Substitutions in a minibinder against a HEPN AbiU2-like protein

The target is a bacterial HEPN AbiU2-like domain-containing protein.

Target sequence: MPELDFMTRSDIESAIRRIDELFACQIFTQANSRHVLFRAAFIELLIALRDLMYKTEAFSSRINFDDDVKKLARVNDVSDLIKYVRDALCHPDSENHYIEAGMKATFNVAFGRCNLLSIGDFVQASLYEDDICFFFGSHGIYLQRHVVRAFNEAKAKLQPLLAVPL

Starting binder: MRKVKFKTKSGTEVTLWDTDRVFVSLNVVINPNPDDEEDTVAVLVRYSDEDPDTFVVEIQLKGAPKPKRVEVPPDDEVVEVDLED

The predicted pose of the binder on its target:
């Protein structure tokens, strides 16, 4: 098992703390969906989570579950999906905003089970009453089923490395 | 549950739902005919600044000077929009 140097360990612990704080502040709720910081909080969450996922793969193993992950646009598992979404959030010109050439639909949010839009045969719809789905192009990422689960798996994989005294 | 429906110039059907469960900042650009870039429609979905319960869809045709604004108050169900002049 590779050892974490001091700076890498500090970065991991900081990311975990930041994500915990974002979840604890309750901003990702329907009541706060119009809050001016709602979008900014999600951007921060995905930046921190993507970094944590990268370090988890580098120092432990890839988080690769694919439940509710569409196999499109070079996305095959949740780690790919999180990278896809972070890239869209950080890059306004990203192809990740597009369903296909000429059809842009991005940062749409569904609380619970509902439809948002259809364009011909394409439908953006959230399938779960107990979750929140964020849409970017042809992809949707679920707060509980994807983001929270990936975060918890990352913490579990990194815990043995964090338990080693510096 | 409110919806706005329209067809693009090439006949592609578009439906936009207001589902009270959604932070609605829809930014949709549709070019349904790749050989005709002038057949592009941009859609913005929001709520009215003047009346926060009114669902608003703005439909911008490429080259048009103004978007077509569709307002759906809370008691309406479905608004079908004809994009022809």
């Amino acid at each position: 098992m590779p050892e974490l140097d001091f700076m890498t360990r500090s970065d991991i612990e900081s990311a975990i703390r930041r994500i915990d704080e974002l979840f604890a502040c309750q901003i990702f709720t329907q009541a706060n969906s119009r809050h001016v910081l709602f979008r900014a909080a999600f951007i921060e969450l995905l930046i921190a989570l993507r970094d944590l996922m990268y370090k988890t793969e580098a120092f432990s193993s890839r988080i690769n579950f694919d439940d509710d992950v569409k196999k499109l646009a070079r996305v095959n598992d949740v780690s790919d999906l999180i990278k896809y979404v972070r890239d869209a959030l950080c890059h306004p010109d990203s192809e990740n905003h597009y369903i296909e050439a000429g059809m842009k639909a991005t940062f749409n949010v569904a609380f619970g089970r509902c439809n948002l839009l259809s364009i011909g045969d394409f439908v953006q719809a959230s399938l779960y009453e107990d979750d929140i789905c964020f849409f970017f192009g042809s992809h949707g990422i679920y707060l509980q089923r994807h983001v929270v689960r990936a975060f918890n798996e990352a913490k579990a994989k990194l815990q043995p490395l964090l338990a080693v005294p510096l | 549950m409110r919806k706005v429906k329209f067809k693009t110039k090439s006949g592609t059907e578009v439906t936009l739902w207001d589902t009270d469960r959604v932070f609605v900042s829809l930014n949709v650009v549709i070019n349904p005919n790749p050989d005709d870039e002038e057949d592009t429609v941009a859609v913005l979905v929001r709520y009215s600044d003047e009346d926060p319960d009114t669902f608003v869809v703005e439909i911008q045709l490429k080259g048009a000077p103004k978007p077509k604004r569709v307002e759906v108050p809370p008691d309406d169900e479905v608004v079908e929009v004809d994009l022809e002049d």

All structures and binding changes described here are computational predictions, not experimental observations.

The first mutant is R21G+I30M+N31K. Binder loop residue R21 rests on target F111 and forms a salt bridge with target E129, while I30 lies against target I119 and N31 makes a backbone hydrogen bond with target G102. Predicted binding is essentially unchanged, so the starting binder remains the working design. M30 and K31 preserve the old contacts. G21 gives up both of the arginine's, but binder V22 moves onto F111, which may compensate.

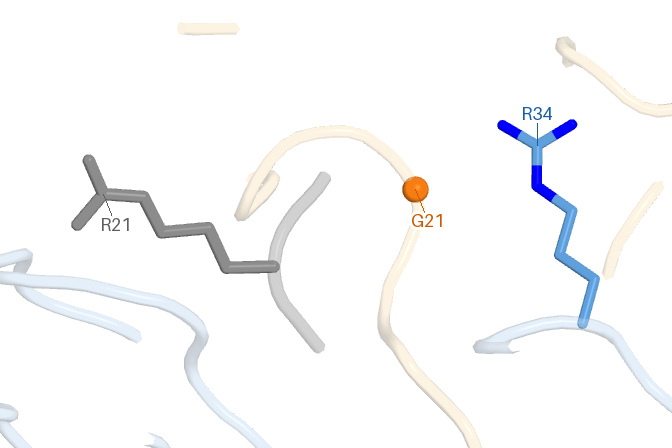
R21G near target R34, with the old binder overlaid on the new pose and the old side chain in gray, the new in orange and target residues in blue. Each close-up shows one of several predicted models, with close polar atoms joined by dashes; the discussion ignores those that don't recur across predictions.

L26R replaces a leucine in binder strand 3 that contacts target N108 and L117. The prediction holds level, and the substitution is not kept. R26 retains N108 but not L117, so that hydrophobic contact seems dispensable here.

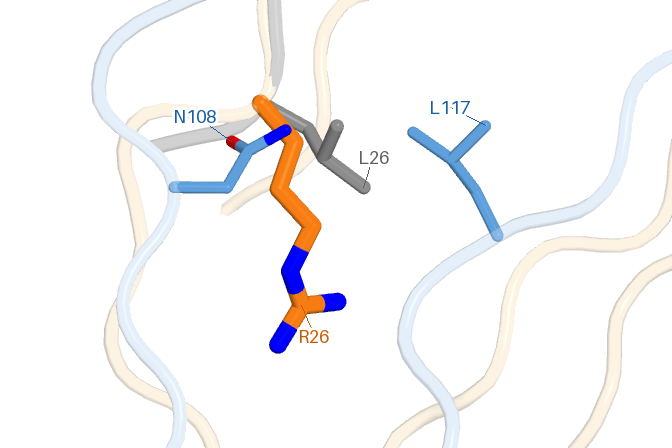
L26R with target N108 and L117.

V14D+L26Y+I30R changes the same leucine, the isoleucine on target I119, and a strand 2 valine that grazes target S118 and I119. A large predicted loss follows. Y26 and R30 only brush the target, and binder E13 loses its backbone bond to target G120. Placing charges around the nonpolar I119 may disturb the strand pairing.

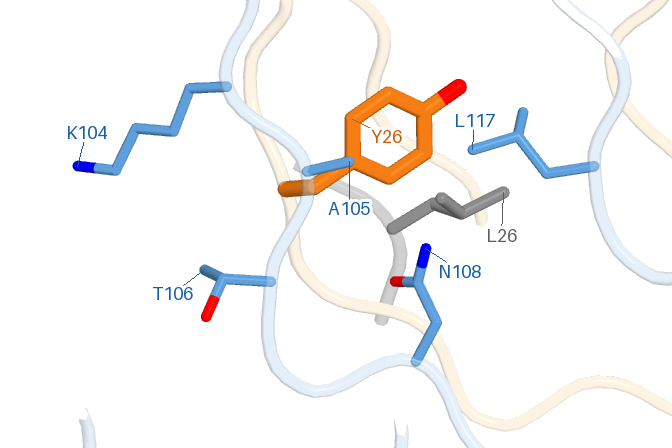
L26Y with target T106, N108 and L117.

R21V alters only the arginine that engages target F111 and E129. It brings neither a predicted gain nor a loss, and is set aside. Valine still covers F111, which suggests that the starting binder can do without the salt bridge.

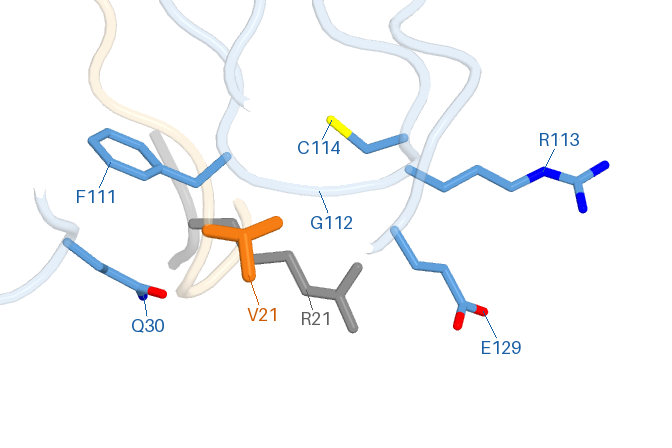
R21V with target F111 and E129.

In F23T, the residue replaced is a loop phenylalanine lying on target V109. Predicted binding stays about the same, as does the working design. T23 keeps that contact and adds a backbone hydrogen bond with V109, so the aromatic ring appears unnecessary.

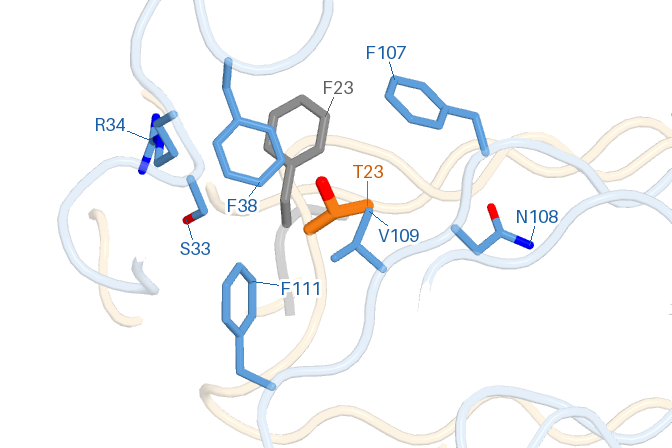
F23T with target V109 and F111.

R21Q puts a neutral polar side chain in place of the arginine on target F111 and E129. No real change is predicted, and it is not adopted. Q21 only skims target Q30 and F111, further evidence that this side chain contributes little at this stage.

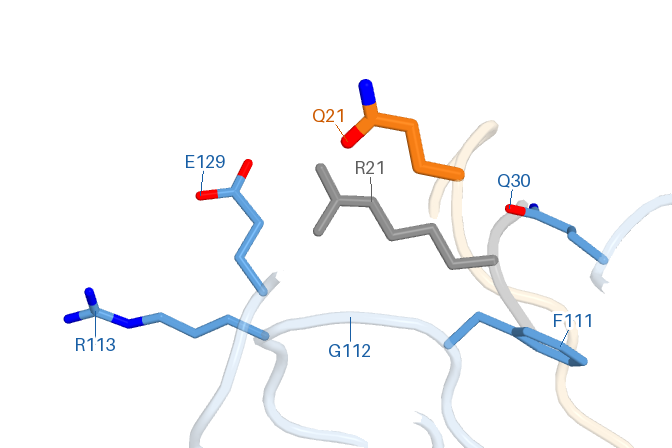
R21Q with target Q30, F111 and E129.

V14Q+R21I+V22L changes that arginine along with two lightly engaged valines, V14 near target S118 and I119, and V22 near target Q30 and V109 to F111. The predicted loss is large. I21 holds F111 and L22 reaches target L116, but binder E13, T15 and W17 lose their backbone bonds to target G120, S118 and L116. This unzipping of strand 2 is the likely cause, though it cannot be pinned on one substitution.

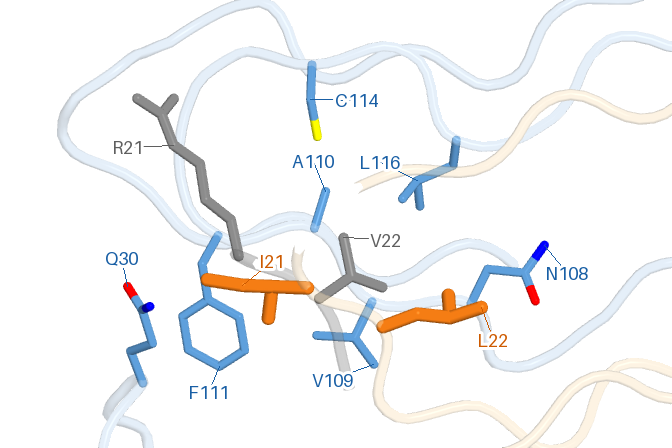
R21I and V22L with target A110, F111 and L116.

T12Q+V28Q+V29Q replaces T12, which sits against target I119, V28, which lightly meets target K104, A105, L117 and I119, and V29, whose backbone pairs with K104. The result is a predicted loss. Q12 and Q29 keep the old contacts and Q28 hydrogen-bonds to target N108, but binder E13 separates from target G120. Glutamine favors strands less than valine or threonine does, which may loosen the pairing.

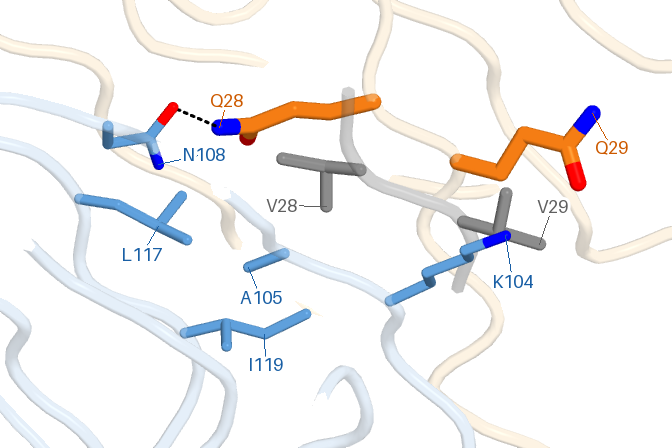
V28Q and V29Q with target K104, N108 and L117.

L26R+V28Y+E71D changes the leucine on target N108 and L117, the loosely fitting V28, and E71 in strand 6, away from the interface. This mutant gives a predicted gain and becomes the working design. Y28 lies against target M103 and L117 and hydrogen-bonds to target Q124. R26 contacts target N108 and L116 and bonds to the L116 backbone. Since L26R alone is neutral and D71 stays off the target, the likeliest contributor is the tyrosine, filling space that valine leaves open, perhaps in cooperation with R26.

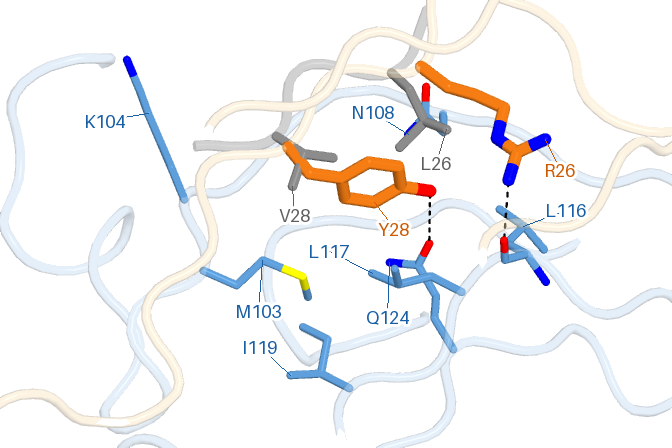
V28Y and L26R with target M103, N108, L116, L117 and Q124.

T15V+W17L+R21Y+V29H comes next. Binder T15, W17 and V29 pair by backbone with target S118, L116 and K104, and the tryptophan also covers target N115 to S118. R21 now hydrogen-bonds to the target backbone at F111 and R113, touches C114 and bridges to E129. The mutant suffers a large predicted loss. The three strand positions keep their backbone bonds, but L17 loses the tryptophan's broad packing, Y21 merely rests on F111, and binder E13 lets go of target G120. These losses probably add up.

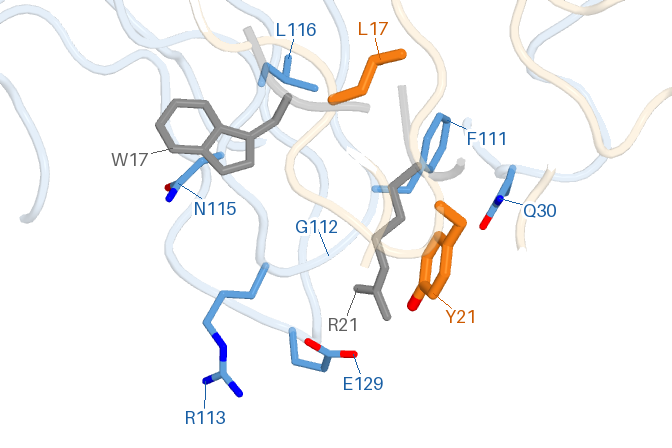
R21Y and W17L with target F111, N115, L116 and E129.

F23D replaces a phenylalanine that, in the working design, leans on target Q30, S33 and F111. It yields a predicted gain and is carried forward. D23 hydrogen-bonds to Q30 and S33, and its backbone bonds to target R34. A small carboxylate seems to suit this polar patch better than a ring that cannot make those side-chain bonds.

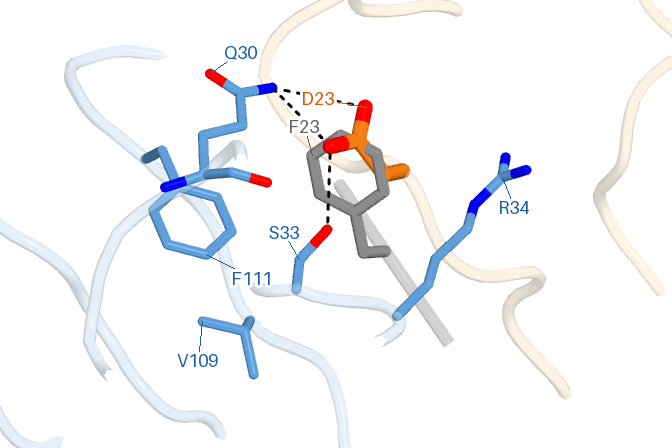
F23D with target Q30, S33 and R34.

E37P alters a binder loop residue with no lasting target contact. Predicted binding hardly moves, and the substitution is dropped. Proline also stays off the target, which probably explains the indifference.

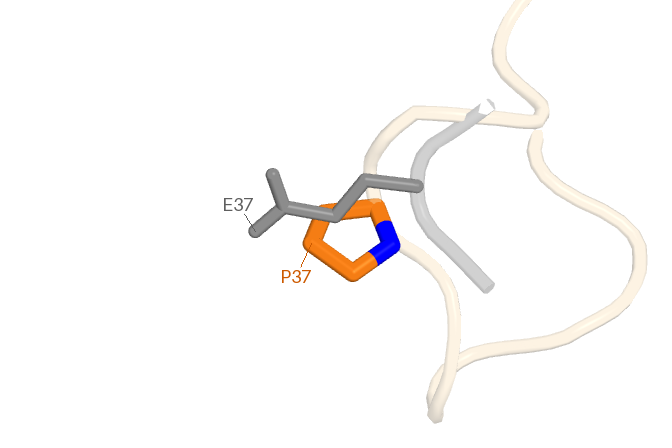
E37P, with no target residue close enough to draw.

S25G removes a loop side chain that just grazes target N108. The predicted effect is negligible, leaving the working design as it is. G25 makes no stable contact, so the serine's light touch seems to be worth little.

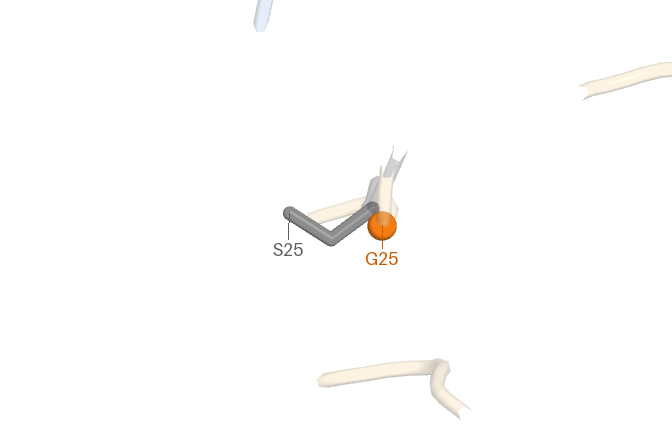
S25G, with no target residue near enough to show.

T19S+R26F+Y28F changes T19, which touches target C114, R26, which engages target N108 and L116, and Y28, which contacts target A105 and L117 and bonds to Q124. Here the prediction is a large loss. S19 leaves C114, F26 keeps only N108, and F28 shifts to target K104. Phenylalanine cannot supply the hydrogen bonds to L116 or Q124, which may have held both side chains in place.

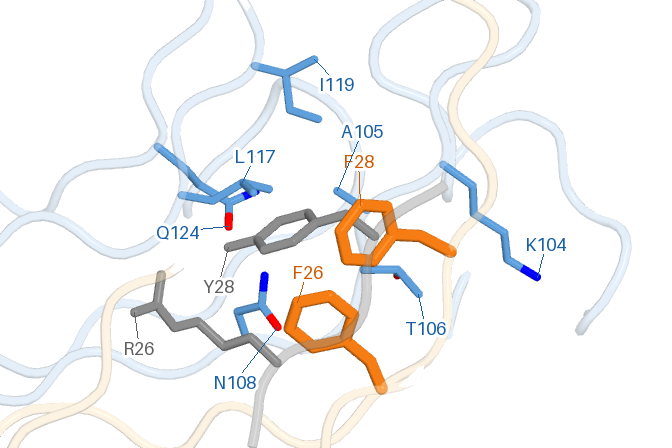
Y28F and R26F with target K104, N108, L117 and Q124.

L16F+D20S+D23W replaces L16, on target L117, D20, whose backbone bonds to target Q30, and D23, bonded to target Q30, S33 and R34. A predicted loss results. F16 and S20 keep the old contacts, whereas W23 turns to target F107 and V109, and binder R21 and R26 lose some packing. Abandoning the aspartate's polar contacts is a plausible cause, though it is not isolated.

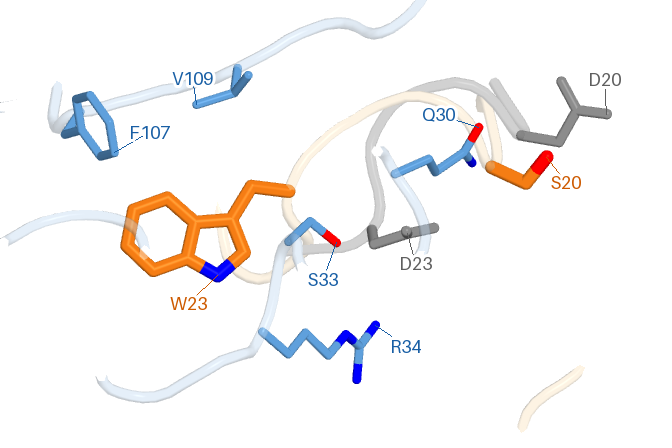
D23W and D20S with target Q30, S33, R34, F107 and V109.

P34I changes a binder loop proline that stays clear of the target. The prediction is flat, and the proline is retained. I34 reaches target A101, but this small peripheral contact apparently adds little.

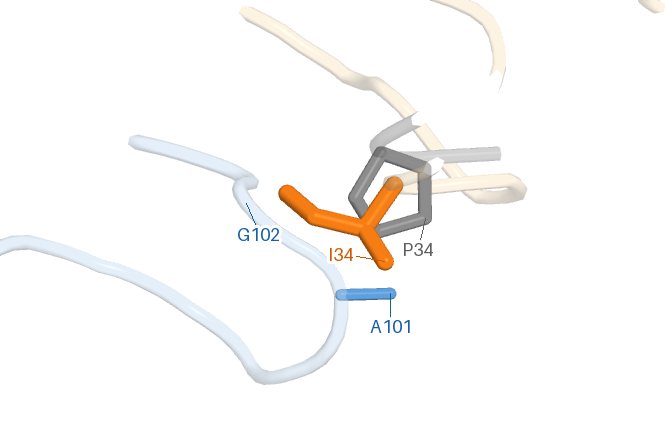
P34I with target A101 and G102.

V14R+R21F+R26E+V29I alters V14, which skims target L117 to I119, R21, on target F111, C114 and E129, R26, on target N108 and L116, and V29, paired with target K104. The predicted loss is large. The binder can no longer be placed reliably, so there are no contacts to explain the result. On chemical grounds, glutamate could not donate the arginine's hydrogen bond to the L116 backbone.

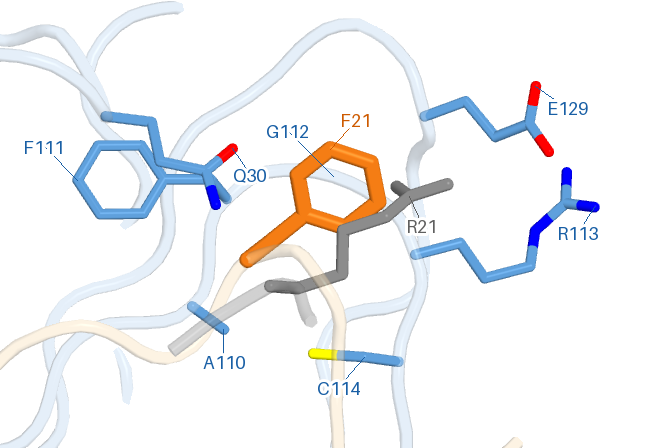
R21F with target F111, C114 and E129.

V22I+V24D+V41T+V79I replaces V22, which contacts target A110 and L116, V24, at the fringe of target R34, and two strand valines outside the interface. It produces a predicted gain and becomes the working design. D24 forms a salt bridge with R34, and I22 lies against target N108 and L116. Binder D23 trades its bonds to target Q30 and S33 for bonds to N108 and V109, while T41 and I79 stay off the target. The new charge pair and the resettled loop probably help, but their shares cannot be separated.

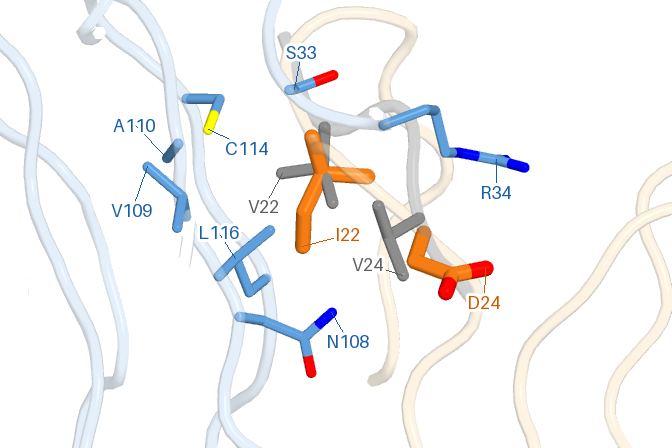
V22I and V24D with target R34, N108, A110 and L116.

This last mutant is the best design overall, with a large predicted gain over the start and a confidently modelled interface. It carries V22I+F23D+V24D+L26R+V28Y+V41T+E71D+V79I.

Final binder: MRKVKFKTKSGTEVTLWDTDRIDDSRNYVINPNPDDEEDTTAVLVRYSDEDPDTFVVEIQLKGAPKPKRVDVPPDDEVIEVDLED

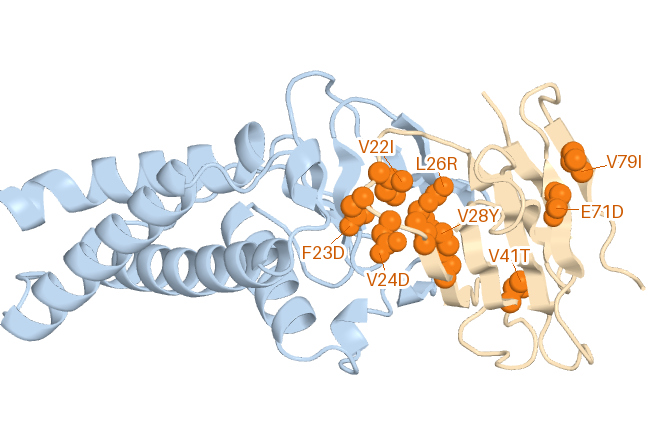
The final complex, with the target in pale blue, the binder in pale orange and side chains that differ from the start as orange spheres.

The predictions favor a binder that pairs with two stretches of target backbone. Binder E13, T15 and W17 pair with target G120, S118 and L116, and binder N27, V29 and N31 with target T106, K104 and G102. Nonpolar surface from binder T12, L16, W17 and I30 covers target L116, L117 and I119. Position 28 does best with tyrosine, which both packs there and bonds to target Q124, alongside an arginine at 26 that reaches the L116 backbone.

In the binder loop between these strands, the predictions favor a branched hydrophobic residue at 22 and aspartates at 23 and 24, for hydrogen bonding and a salt bridge with target R34. R21 links target F111 and E129, although the starting binder tolerates its replacement. The substitutions tried at binder positions 25, 34 and 37 make little difference.

Above all, the predictions argue against loosening strand 2, since the bond from binder E13 to target G120 disappears in several losing mutants. Polar or charged residues at 14, a smaller residue at 17, aromatics at 26, tryptophan at 23 and removal of the Y28 hydroxyl also accompany predicted losses. Each appears only in combination with other substitutions, so these are cautions rather than firm rules.